# Designing a minibinder against the periplasmic heavy metal sensor of Acidipila sp. EB88

Target sequence: MSPDRELEHLTKALNLSSDQQAQIKPILQDRQTQMMQIHEDTSTARPDKMAKMKSLDEASNSKLEAVLTADQKPKYEKMIADRKARMQEMRESHQNGGDAQPQ

Starting binder: MSKELTEEEAKEVLEEIREIVKKLSQSDREFLIYNVENMVAMEDEGVNSEDLKEDLRKFLEYLAKKHGIDEVPENLTDLFEIYNVVKEEV

Predicted structure:
């Protein structure tokens, strides 16, 4: 996923200042770099890679929140919560685990 | 050119993607689905669909090249349909 596209999205969603954009850009770039490093690490077993990727996302979210104002933080947290809910919905609907058949 | 695919063209793209995914390692399949899930969610948040499709195409191209595959669809279908195909192979 492109760090520049994510920064553009966050800027619009949170109304980020130029100073905040400059601080968040390296956080997103570093996350992308580390994500690729985790994936390319042949010494890490496959299940551990997924756990590391999840932990990286959580650490990156915490760093990003440290840059946000008190008004921006709850907006960011809601965006992340809504994203997780959407991802869970996708998994459950494909597995027929949601509220699909046979209601 | 990009834009709306016919139902038949969309099916062909999805099957082409499925054949690519079958050739990926399990690790790469899981990395792919993780990224597609995020892209579908970002689309719901208002990120432009065609921009996300281009990002996915480049990412799929990256994964495919690692496995000696140089044929990746030029135009992608709906992201959620791609998610469903990828998930079936994970």
């Amino acid at each position: 996923m492109s760090p520049d596209r994510e920064l553009e999205h966050l800027t619009k969603a949170l109304n980020l200042s130029s100073d905040q954009q400059a601080q968040i850009k390296p956080i997103l770039q570093d996350r992308q770099t580390q994500m690729m490093q985790i994936h390319e690490d042949t010494s890490t077993a496959r299940p551990d890679k997924m756990a590391k990727m999840k932990s990286l996302d959580e650490a990156s979210n915490s760093k990003l929140e440290a840059v946000l104002t008190a008004d921006q933080k709850p907006k960011y947290e809601k965006m992340i919560a809504d994203r997780k809910a959407r991802m869970q919905e996708m998994r459950e609907s494909h597995q027929n685990g949601g509220d699909a058949q046979p209601q | 050119m990009s834009k709306e695919l016919t139902e038949e063209e969309a099916k062909e793209v999805l099957e082409e993607i499925r054949e690519i995914v079958k050739k990926l390692s399990q690790s790469d399949r899981e990395f792919l689905i993780y990224n597609v899930e995020n892209m579908v969610a970002m689309e719901d948040e208002g990120v432009n669909s065609e921009d996300l499709k281009e990002d996915l195409r480049k990412f799929l191209e990256y994964l495919a090249k690692k496995h000696g595959i140089d044929e990746v669809p030029e135009n992608l279908t709906d992201l959620f349909e791609i998610y469903n195909v990828v998930k079936e192979e994970v």

All structures here are computer models, and every binding effect is predicted from them rather than measured.

## The binder's helix 2 and nearby positions

With Asn38→Met and Glu88→Phe, the binder is predicted to match the starting design in affinity. Met38, in helix 2, lies against target Met87 just as the asparagine does. Phe88, in helix 4, reaches target His94, where the glutamate has no lasting partner. The added hydrophobic surface brings no clear benefit, and neither substitution is kept.

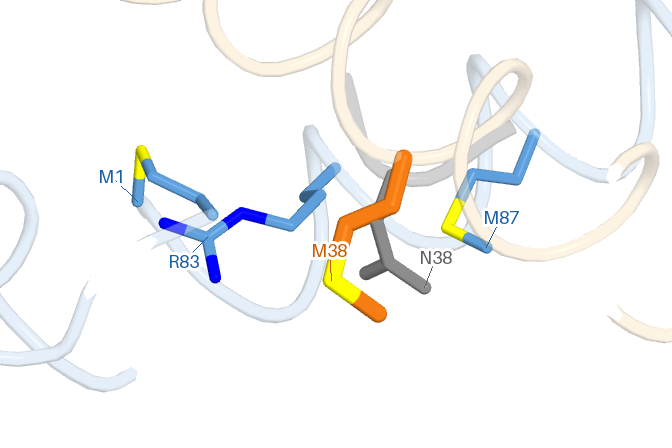
Asn38→Met near target Met1, Arg83 and Met87, with the old side chain in gray, the new one in orange and target residues in blue. Throughout, dashed lines are the polar contacts of just the one model drawn; the discussion ignores those that don't recur across predictions.

For the Tyr34→Phe variant, binding is expected to stay about level with the best design so far. Binder Tyr34 rests against target Met35 and Met53 and hydrogen-bonds to Asp57. Without the hydroxyl, the ring contacts target Met87 instead. The hydrogen bond seems dispensable, perhaps because another methionine is within reach. Tyr34 stays.

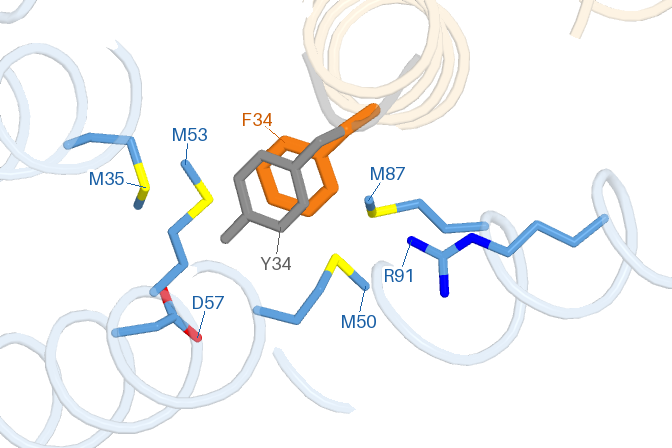
Tyr34→Phe with target Met35, Met50, Met53, Asp57, Met87 and Arg91.

Given Gln26→Ala and Glu45→Tyr, the binder is predicted to hold the target far less strongly. Ala26 all but loses the glutamine's contact with target Arg46. Binder Glu45 hydrogen-bonds to target His9 and forms a salt bridge with Arg83. Tyrosine gives up both, lying against Asp82 and Arg83 and bonding to the backbone of Met79 and Arg83. Either substitution could be responsible, and both are dropped.

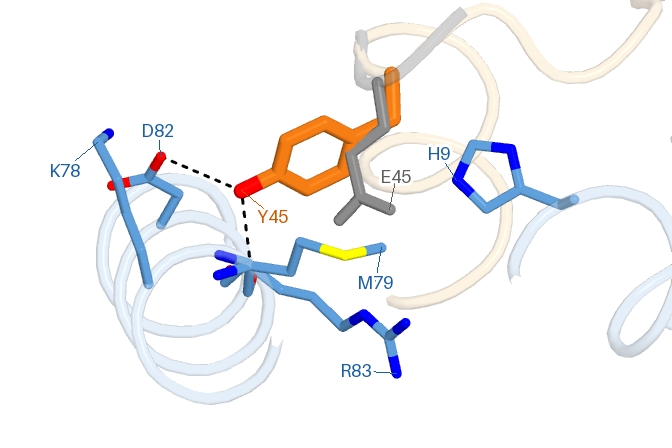
Glu45→Tyr with target His9, Lys78, Met79, Asp82 and Arg83.

Adding Glu45→Asp and Tyr83→Phe should make binding weaker. Asp45 retains the bonds to target His9 and Arg83, and binder Phe83, in helix 4, still meets target Met90. Elsewhere, binder Phe80 loses contact with Met90 and binder Asp44 stops nestling against target Arg86. These shifts may contribute, but the pair cannot show which substitution matters. Neither is kept.

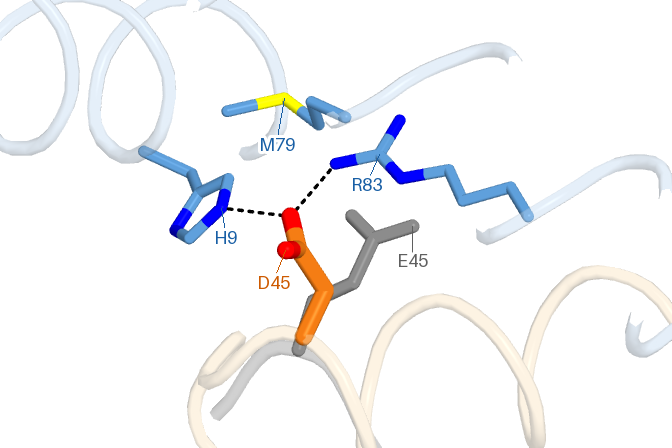
Glu45→Asp with target His9, Met79 and Arg83.

## The loop facing target Arg5 and His9

After Val47→Glu, the binder shows a predicted loss in affinity relative to the best design so far. Val47 sits in the loop between binder helices 2 and 3, against target Arg5 and His9. Glutamate stays by His9 and hydrogen-bonds to it, but loses Arg5 and forms no salt bridge despite their opposite charges. The substitution is discarded.

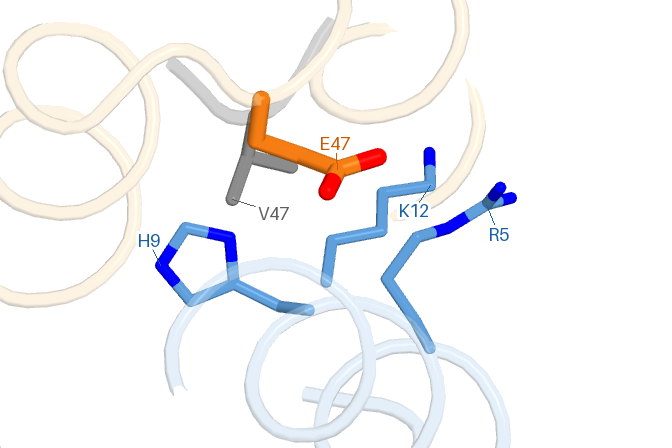
Val47→Glu with target Arg5, His9 and Lys12.

In the Val47→Thr variant, binding is expected to decrease. Threonine has nearly the shape of valine, with a hydroxyl replacing a methyl. It hydrogen-bonds to target His9 but loses the snug fit against both His9 and Arg5. Since both polar replacements give up Arg5, a nonpolar contact spanning these target residues is probably worth more than the hydrogen bond. Val47 stays.

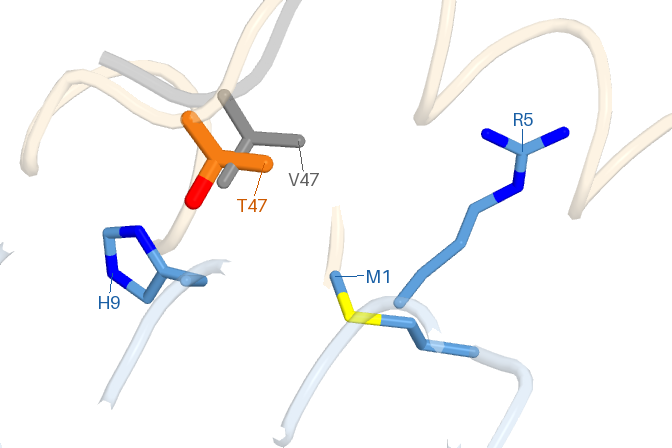
Val47→Thr with target Met1, Arg5 and His9.

## The binder's helices 4 and 3

If the binder carries Glu88→Arg, it is predicted to bind about as strongly as before. Neither side chain at this helix 4 position makes a lasting contact with the target, which probably explains why reversing the charge matters so little. Glu88 is retained.

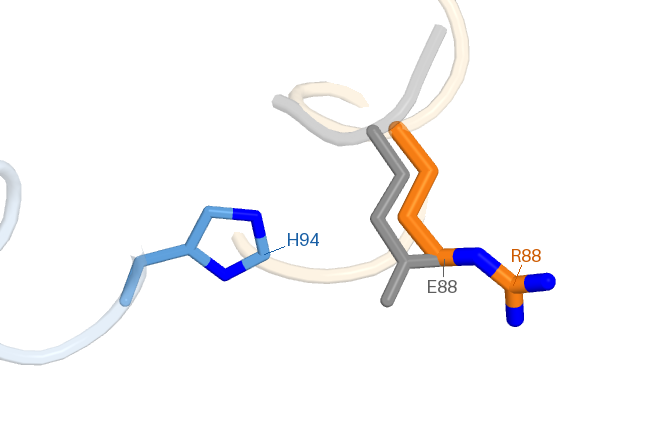
Glu88→Arg with target His94.

Introducing Tyr62→Ala should leave binding about the same. Tyr62, in binder helix 3, leans on target Met36 and hydrogen-bonds to Glu40. Alanine does neither, and binder Lys66 also loses its salt bridge to Glu40. This patch may contribute little, or new contacts elsewhere, such as binder Met42 with target His9, may compensate. The substitution is not carried forward.

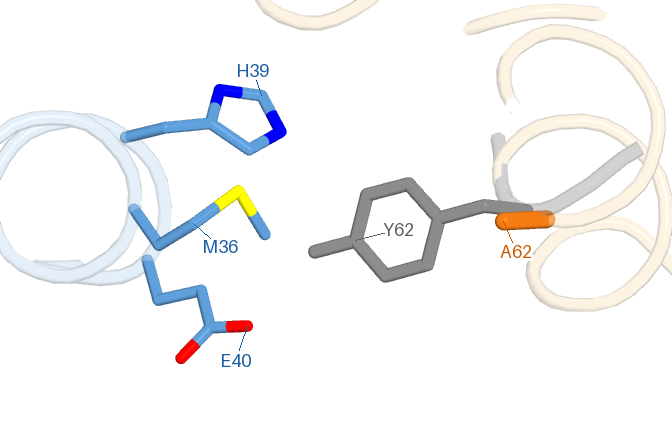
Tyr62→Ala with target Met36, His39 and Glu40.

## Along the target-facing side of helix 2

After Glu37→Gln, predicted affinity is on a par with the best design so far. Binder Glu37 lies against target Met87 and Met90 and forms a salt bridge with Arg91. Neutral glutamine touches the same residues without the ion pair, suggesting that the charge adds little. The best design so far is unchanged.

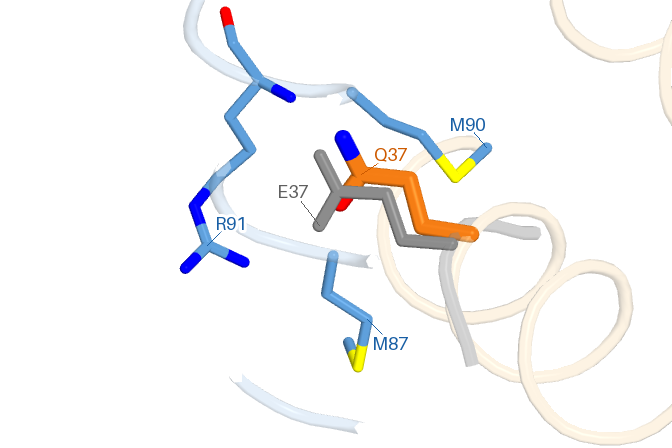
Glu37→Gln with target Met87, Met90 and Arg91.

With Glu37→Leu and Leu52→Phe together, binding is expected to remain roughly level. Leu37 also contacts target Met87, Met90 and Arg91 without a salt bridge. In binder helix 3, Leu52 only grazes target Arg5, whereas Phe52 settles against Met1. Hydrophobic side chains are natural partners for methionine, yet this pair offers no net advantage and is set aside.

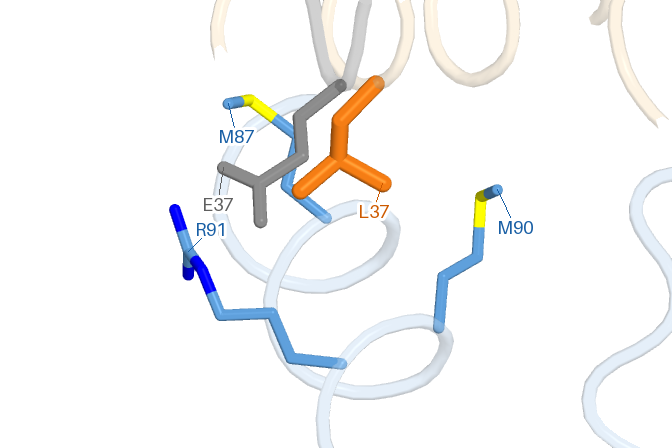
Glu37→Leu with target Met87, Met90 and Arg91.

If Glu45→Asp is made alone, the binder is predicted to bind less strongly. The hydrogen bond to target His9 and the salt bridge to Arg83 both survive, so the contacts do not explain the loss. A shorter side chain may reach them less comfortably, and aspartate generally suits helices less well than glutamate. Asp45 is dropped, and could by itself account for the earlier loss alongside Tyr83→Phe.

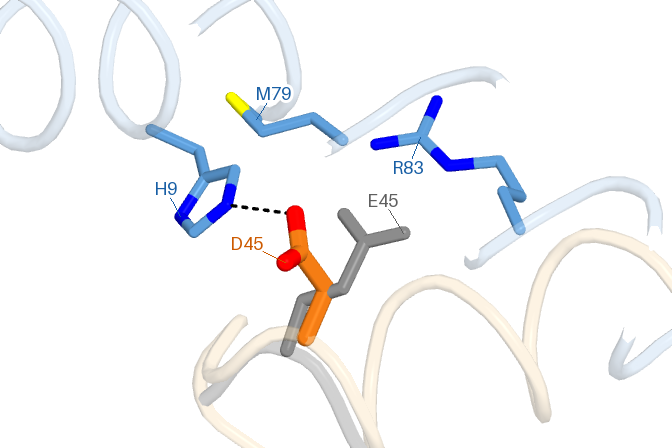
Glu45→Asp with target His9, Met79 and Arg83.

Adding Glu30→Thr and Lys87→Leu should weaken binding. Binder Glu30 lies along target Arg46 and pairs with its charge, while the short, neutral threonine touches Met50 instead. In binder helix 4, Leu87 keeps the lysine's contact with target His94, but its side chain cannot hydrogen-bond to the backbone of Arg91. Either lost polar interaction could matter, and neither substitution is kept.

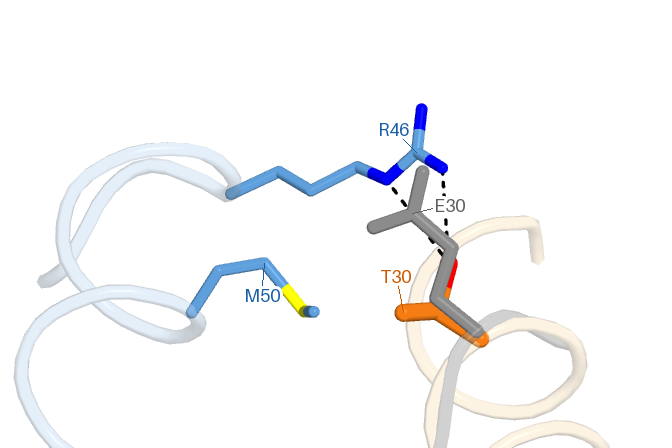
Glu30→Thr with target Arg46 and Met50.

After Met42→Phe and Glu45→Gln, the binder shows a predicted gain in affinity. Binder Met42 contacts only target Met1, whereas the phenylalanine ring also reaches Glu6, His9 and Arg83. Gln45 gives up the His9 bond and the salt bridge, instead lying against target Met79 and Arg83 and hydrogen-bonding to the Met79 backbone and to Arg83.

The ring plausibly fills the space between these target segments while the amide satisfies nearby polar groups, though neither can be credited alone. Both are carried forward in the new best design so far.

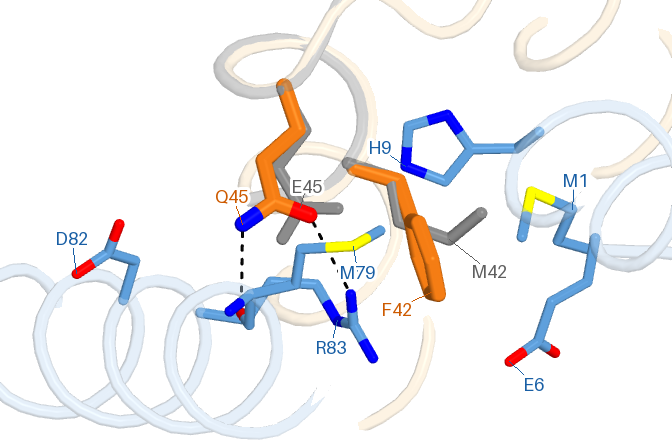
Met42→Phe and Glu45→Gln with target Met1, Glu6, His9, Met79, Asp82 and Arg83.

## Around target Arg5 and the stretch from Arg83 to His94

For the variant with Asp51→Trp and Lys87→Phe, binding is expected to decrease relative to the best design so far. Asp51, in binder helix 3, forms a salt bridge with target Arg5. Tryptophan replaces it with a backbone hydrogen bond and contacts with Arg5 and Glu8, while binder Glu54 takes up the ion pair. Binder Lys87, which in this design bonds to the target's Met90 backbone, gives way to a ring against His94. Both substitutions trade a charged side chain for bulk, either may be the cause, and both are dropped.

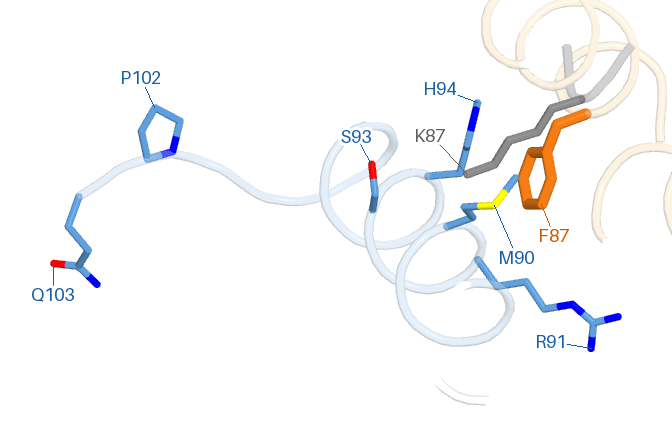
Lys87→Phe with target Met90, Arg91, Ser93, His94, Pro102 and Gln103.

With Ala41→Phe and Phe80→Glu, the binder is predicted to attach less strongly. Binder Ala41 fits against target Arg83 and Arg86, and the larger ring extends to Asp82 as well. Meanwhile, binder Phe42 loses Arg83 and Gln45 loses its hydrogen bonds to Met79 and Arg83, which suggests crowding. Glu80, in helix 4, exchanges contact with target Met90 for a salt bridge to Arg86. The pair is not kept.

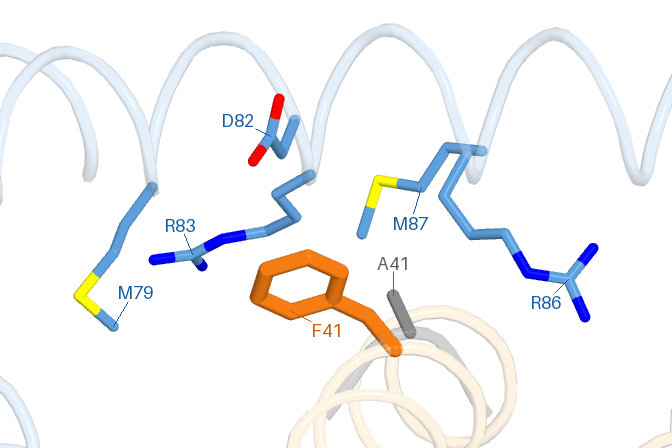
Ala41→Phe with target Met79, Asp82, Arg83, Arg86 and Met87.

Adding Phe42→Arg and Phe80→Met should make little difference to binding. Arg42 keeps contact with target Met1 and Arg83 and forms a salt bridge with Glu6, but loses His9 and brings its positive charge close to target Arg31 and Arg83. Attraction and repulsion may roughly cancel. Met80 meets target Met90 as the phenylalanine does. Both phenylalanines stay.

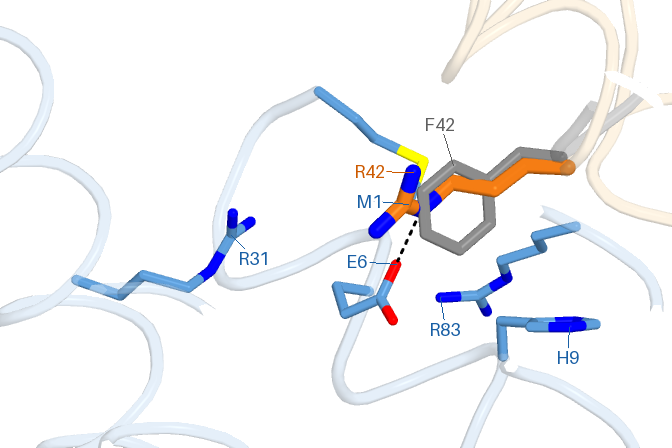
Phe42→Arg with target Met1, Glu6, His9, Arg31 and Arg83.

After Glu37→Ala, the binder shows a predicted gain in affinity over the best design so far. Alanine keeps the contact with target Met87 but gives up Met90 and Arg91, salt bridge included. Binder Tyr83 and Lys87 now hydrogen-bond to the Arg91 backbone, and binder Glu30 again lies along target Arg46.

Glutamine and leucine also remove the charge without a predicted gain, although they are tested on the starting design. Small size may therefore be what helps, letting helix 4 settle against the target, and alanine also favors helices. Ala37 is carried forward.

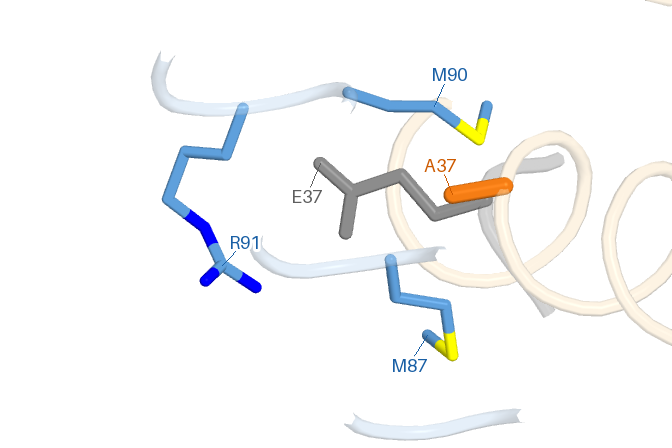
Glu37→Ala with target Met87, Met90 and Arg91.

With Phe80→Glu and Asn84→Ser, binding is expected to stay about level with the best design so far. Binder Glu80 again trades target Met90 for a salt bridge with Arg86. Ser84 just brushes target His94, where asparagine has no steady partner. This tolerance of Glu80 points toward Phe41 as the cause of the earlier loss, though the designs differ elsewhere too. Neither substitution is kept.

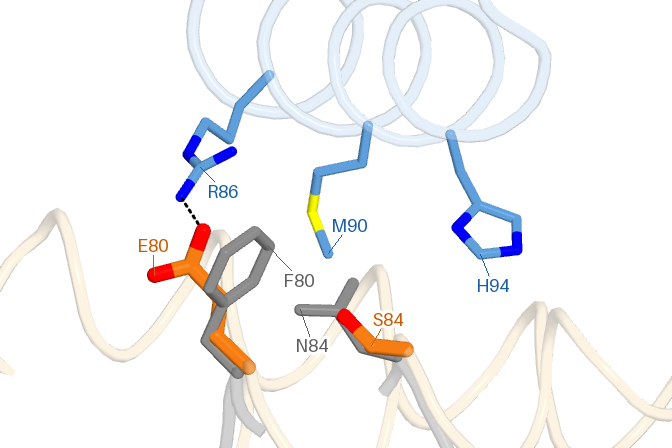
Phe80→Glu and Asn84→Ser with target Arg86, Met90 and His94.

## The interface as a whole

The best design overall carries Glu37→Ala, Met42→Phe and Glu45→Gln. It is predicted to bind far better than the starting design, and its interface is modelled with confidence.

Final binder: MSKELTEEEAKEVLEEIREIVKKLSQSDREFLIYNVANMVAFEDQGVNSEDLKEDLRKFLEYLAKKHGIDEVPENLTDLFEIYNVVKEEV

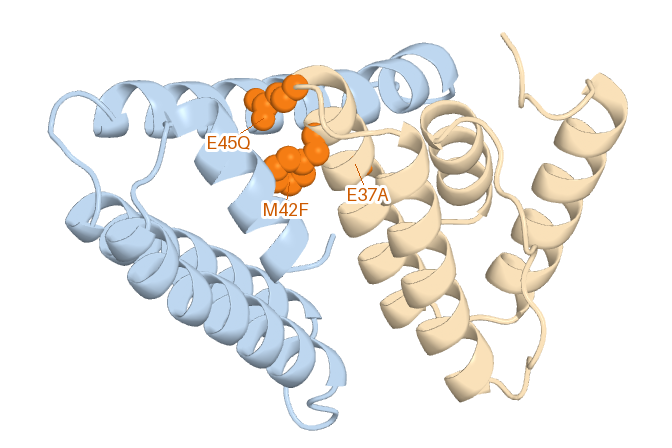
The final complex, with the target in pale blue, the binder in pale orange and side chains that differ from the start as orange spheres.

The predictions favor a binder whose helix 2 covers the target's methionines. Binder Phe31 meets Met35, Met36, His39 and Met53, positions 34, 37 and 38 meet Met87, and Val40 joins Phe80 and Tyr83 against Met90. Small side chains are favored at 37 and probably at 41. A large one at 42 with glutamine at 45 suits the region around target Met1, His9 and Arg83, and nonpolar valine at 47 suits Arg5 and His9.

Binder acids pair with target arginines: Glu30 with Arg46, Asp44 with Arg86, and Asp51 and Asp55 with Arg5. Binder Lys87 bonds to the target backbone at Met90 and Arg91. None of these is tested alone, but replacing Glu30, Asp51 or Lys87 accompanies weaker predicted binding, so they are sensible to keep. Binder positions 34, 62, 80 and 88 look more tolerant.

The predictions disfavor aspartate at 45 and polar residues at 47, and, less certainly, tyrosine at 45, bulk at 41 and hydrophobic residues at 87. They reward how well neighboring side chains fit together more reliably than any added hydrogen bond or salt bridge.